# Mutating a minibinder against GreA

The target was transcription elongation factor GreA from a Chloroflexota bacterium.

Target sequence: MADENNPEAVLVTEEDFETMKKNLIELNARVPELSQELHRTRADGDFSENAPLHAAREEMSKLQSSIRDLEAQINNAVIQSNRNDGRSGLGSVITIRDANGNEREITLVSHVEANPPTHISIESPMGEALFNRASGELAKFDAPKGEIALQILNIKN

Starting binder: SERIKKLKKILKMLEKGGEEAEKLANEIAMGHVIYTKELWRMFKRHQEEIKKKFKEEGKEDKVSEDELILMAVKEMLKEYIEELEEEEKQ

All structures were predicted, and every effect on binding was computed from their interfaces rather than measured.

## Where binder helices 2 and 3 met the target

The first mutant combined A29→P, K37→I and F43→Y. A29 in helix 2 and F43 in helix 3 had both rested on the target's P144, while K37 in helix 3 formed a salt bridge with the target's E128. The mutant ranked worse than the starting design, which remained the incumbent. No reliable complex was predicted. Proline may have disturbed the helix, and isoleucine cannot form a salt bridge, but the three effects could not be separated.

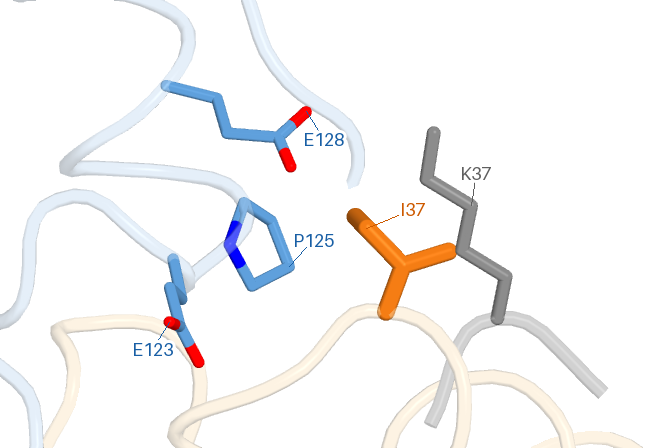
K37→I near target E123, P125 and E128, with the old side chain gray, the new one orange and target residues blue. Dashes in these pictures mark polar contacts in a single prediction; the text follows the consensus of the predictions, so the two can differ.

V33→S changed a helix 2 residue that had no consistent contact with the target. This mutation was expected to hurt and was dropped. The binder's placement became uncertain, for reasons the contacts did not reveal.

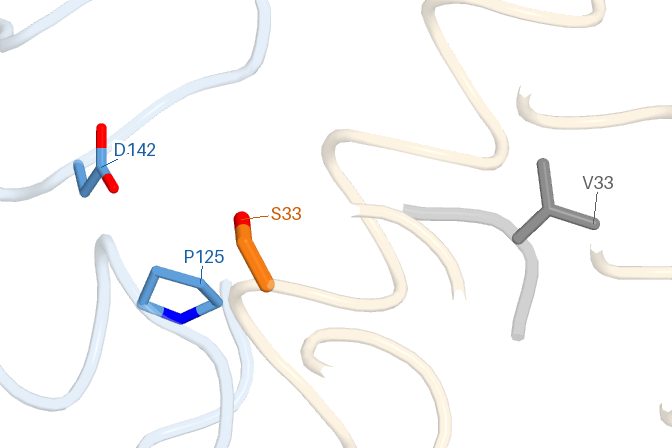
V33→S overlaid on the earlier pose, near target P125 and D142.

In helix 3, Q47→R replaced a glutamine that hydrogen-bonded to the backbone of target P144. The mutant was inferior by the score and had no dependable pose. Arginine can also donate hydrogen bonds, but its length and positive charge may have fitted poorly near target K145.

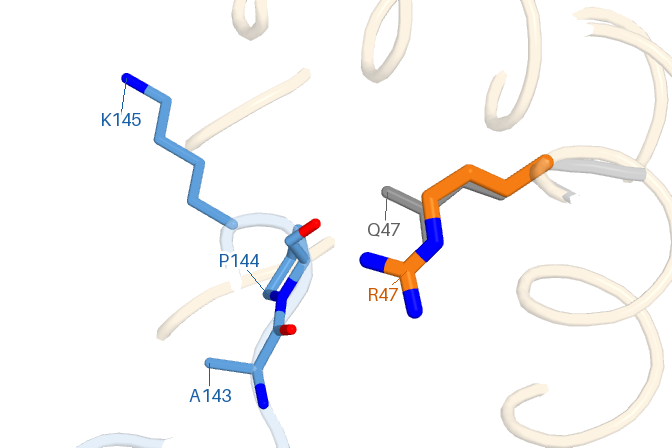
Q47→R overlaid on the earlier pose, beside target A143, P144 and K145.

F43→V exchanged the aromatic ring lying on target P144 for a small, branched side chain. It ranked worse, and the prediction did not settle on a binding position. Valine probably reached the proline less well, and it is also a relatively poor helix former.

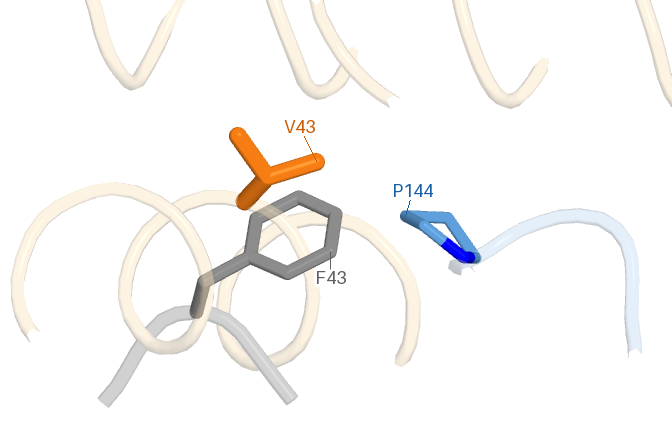
F43→V beside target P144.

H32→L altered a helix 2 histidine that lay against target P116. The mutation was expected to help, and this mutant became the incumbent. L32 only grazed target P125, but the whole binder shifted. Binder V33 now packed against target F141 and A143, and its backbone hydrogen-bonded to that of target M126. Meanwhile, binder M30 left P144, and binder Y35 left E123 and S124. The benefit seemed to come from this repositioning more than from leucine's own contacts.

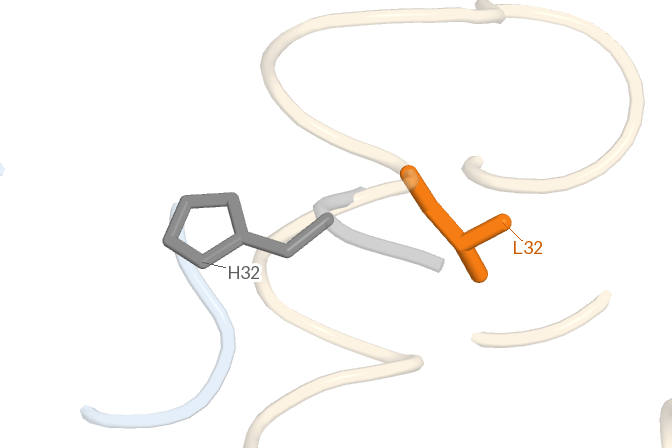
H32→L, with the old binder overlaid on the new pose and no target residue near enough to draw.

The next mutant carried V33→S, T36→D and K37→G. V33 had the contacts just described, T36 in the loop after helix 2 brushed target S124 and P125, and K37 still paired with target E128. Far superior by the score, this mutant took over as the incumbent. S33 kept the backbone bond to M126 and packed against P125. D36 lightly touched target H111 and S124, and G37 skimmed E123, S124 and P125. Binder M30 gained packing against F141, A143 and P144, while I34 lost P116, F43 lost P144 and Q47 lost its hydrogen bond.

Smaller residues at 33 and 37 may have let helix 2 settle more snugly, though no single mutation could be credited. V33→S alone had ranked worse in the starting design, so its effect probably depended on its neighbors.

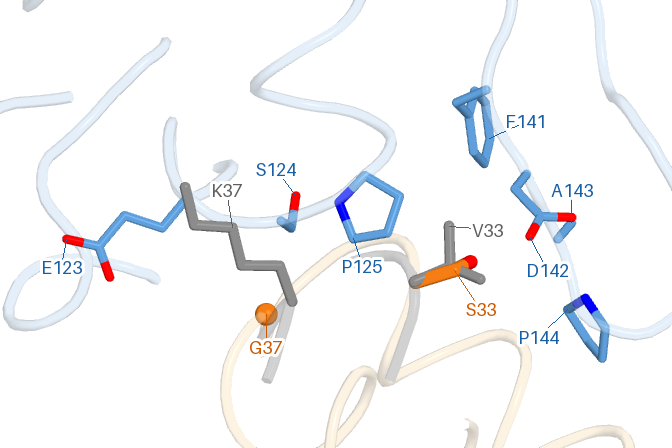
V33→S and K37→G near target E123, S124, P125 and F141 through P144.

## The target's loops around P117 and P144

Y35→F removed the hydroxyl from a helix 2 tyrosine that packed against target N115, P116, P117 and I120 and hydrogen-bonded to the P117 backbone. The mutant ranked worse than the incumbent. F35 retained P116, P117 and I120 but lost N115 and the hydrogen bond, suggesting that the hydroxyl helped anchor the ring.

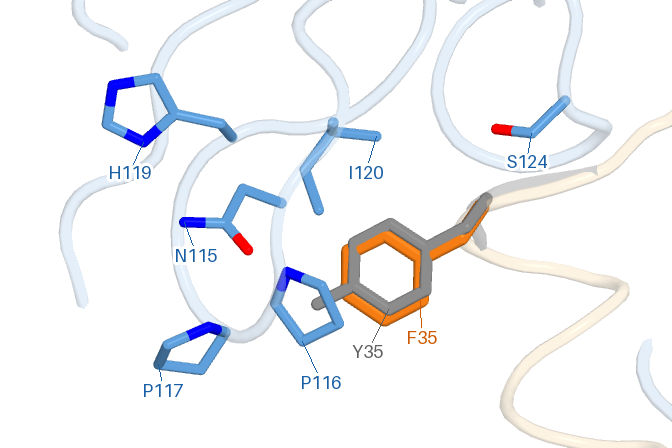
Y35→F, with the old binder overlaid on the new pose, among target N115, P116, P117, H119, I120 and S124.

M30→H, D36→E and E65→D were tried together. M30 lay against target F141, A143, P144 and I148, D36 made glancing contact with H111 and S124, and E65 in helix 4 packed against K145. The combination was expected to hurt badly, and no trustworthy pose emerged. A polar histidine on that hydrophobic patch was a plausible cause, but the altered lengths of the two acidic side chains could also have mattered.

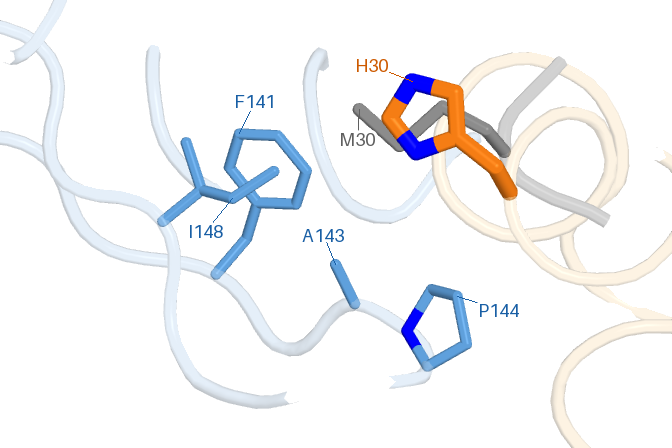
M30→H against target F141, A143, P144 and I148.

W40→I replaced the helix 3 tryptophan that spanned target P125, D142, A143 and P144. This mutant ranked far worse and could not be placed with confidence. Isoleucine is hydrophobic too, but it probably lacked the broad surface needed to cover both target segments.

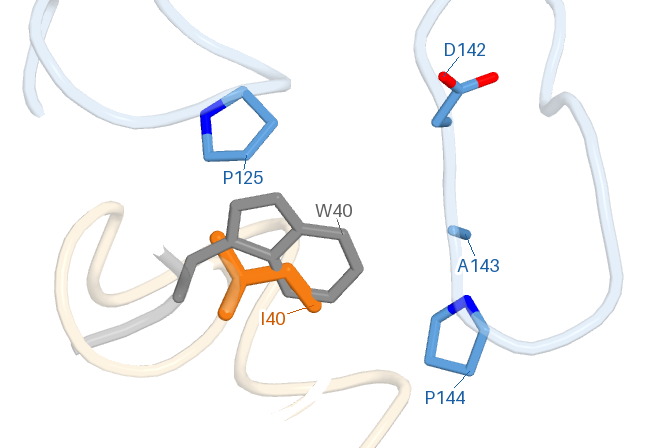
W40→I among target P125, D142, A143 and P144.

M30→W put a bulky ring system where methionine had contacted target F141, A143, P144 and I148. By the score it was far inferior, with no convincing complex. Together with the histidine mutant, this suggested that the site suited a flexible hydrophobic chain better than a rigid ring.

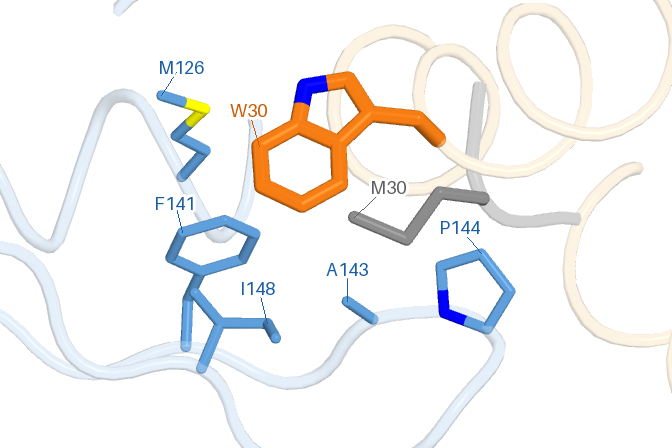
M30→W near target M126, F141, A143, P144 and I148.

A29→P was then tested alone, at the alanine resting on target P144. It was expected to hurt severely, and the binding position was again unresolved. Proline lacks the backbone amide hydrogen that a helix normally uses, so it may have distorted helix 2 right beside M30.

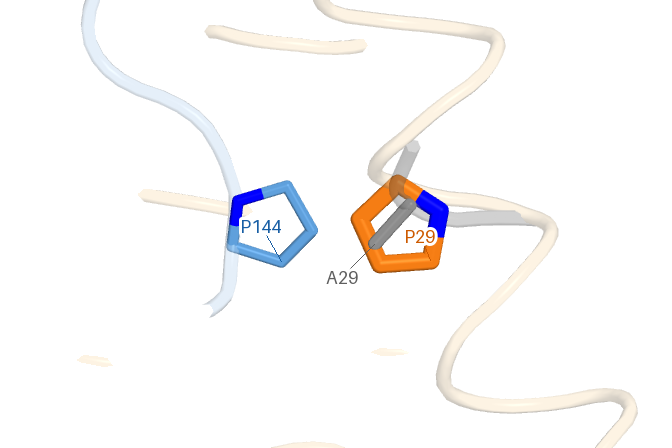
A29→P overlaid on the earlier pose, beside target P144.

## Binder helix 4 and target K145

D66→R reversed the charge of a helix 4 aspartate that formed a salt bridge with target K145. The mutant ranked far below the incumbent and yielded no reliable pose. The likely reason was that an attractive pair had become two neighboring positive charges.

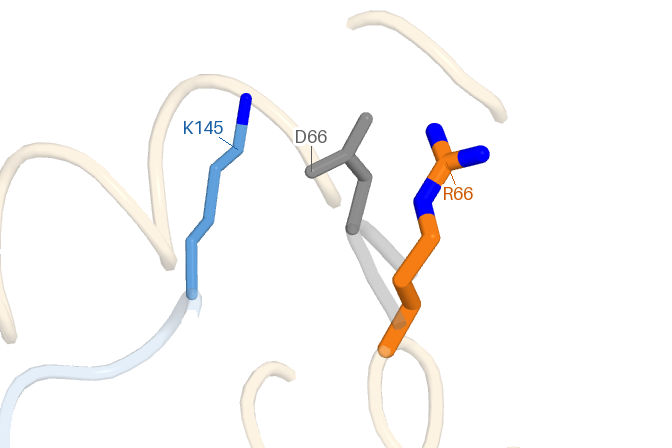
D66→R beside target K145.

## The stretch from binder position 33 to 43

Y35→L replaced the tyrosine that contacted target N115, P116, P117 and I120 and bonded to the P117 backbone. The result was far inferior by the score. L35 packed only against target A114 and P116, and binder M30 lost A143. Phenylalanine had lacked just the hydroxyl, whereas leucine also lacked the ring and fared worse still, suggesting that both features contributed.

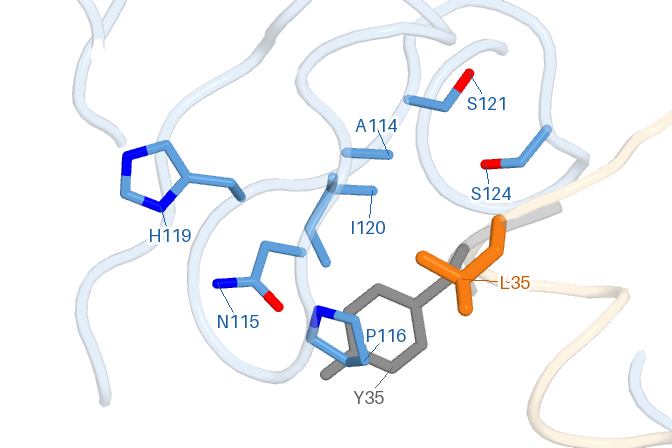
Y35→L near target A114, N115, P116, H119, I120, S121 and S124.

Another mutant combined S33→V, G37→L and W40→F. S33 had packed against target P125 and bonded to the M126 backbone, G37 had skimmed E123 through P125, and W40 had covered P125 and D142 through P144. This set ranked far worse.

The binder shifted, and many contacts formed. V33 kept the M126 bond and packed against F141, A143 and P144. L37 packed against S124 and P125 and made a backbone bond with E123, while F40 retained tryptophan's partners. Binder I34 regained P116, F43 regained P144, and K44 bonded to the A143 backbone. However, M30 lost F141 and A143, and I34 lost a backbone hydrogen bond to S124. The larger residues at 33 and 37 may have displaced helix 2, but the contacts did not fully explain the decline or single out a mutation.

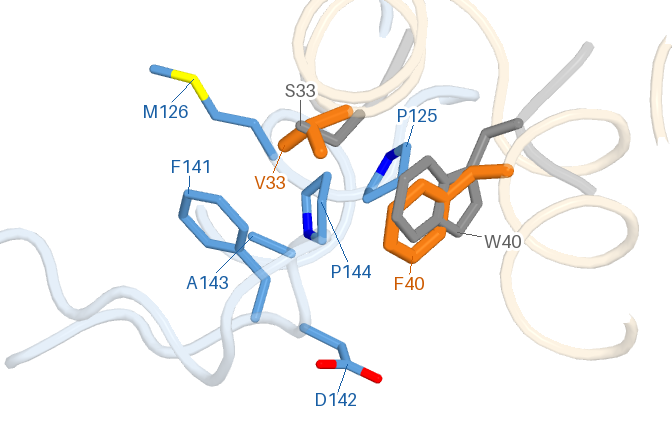
S33→V and W40→F near target P125, M126 and F141 through P144.

F43→W enlarged a helix 3 residue that, in the incumbent, no longer touched the target consistently. The mutation was expected to help and was kept. W43 packed against target P144, probably because its larger ring system reached a surface that phenylalanine now missed.

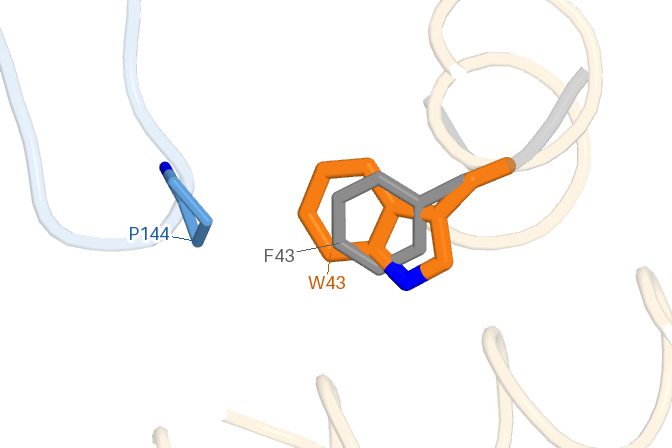
F43→W beside target P144, with the old binder overlaid on the new pose.

## What GreA favored in a binder

The best design carried H32→L, V33→S, T36→D, K37→G and F43→W. It ranked far better than the starting design, and its interface was predicted with confidence.

Final binder: SERIKKLKKILKMLEKGGEEAEKLANEIAMGLSIYDGELWRMWKRHQEEIKKKFKEEGKEDKVSEDELILMAVKEMLKEYIEELEEEEKQ

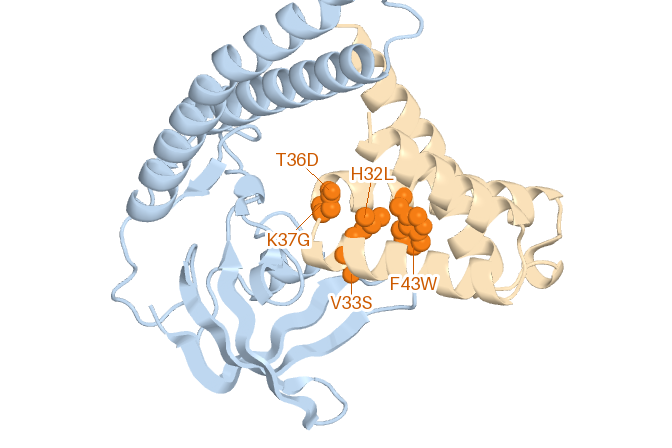
The final complex, with the target pale blue, the binder pale orange and side chains that differ from the start shown as orange spheres.

The predictions favored surrounding target P144 with nonpolar binder residues: alanine at 29, a flexible methionine at 30 that also reached F141, A143 and I148, tryptophans at 40 and 43, and isoleucine at 69. Tyrosine at 35 supplied both a ring and a hydrogen bond for the target's P117 loop.

Between these patches, binder S33 and I34 made backbone hydrogen bonds along target S124 to M126, and I34 packed against I120 and M126. Leucine at 32 was preferred to histidine. Small residues at 33 and 37 were favored alongside D36, though only as a group. Binder K44 paired with target D142, and the acidic E65 and D66 met target K145, with D66 forming the salt bridge.

The predictions argued against proline at 29, a bulky ring at 30, loss of the hydroxyl or ring at 35, small branched side chains at 40 or 43, and arginine at 47 or 66.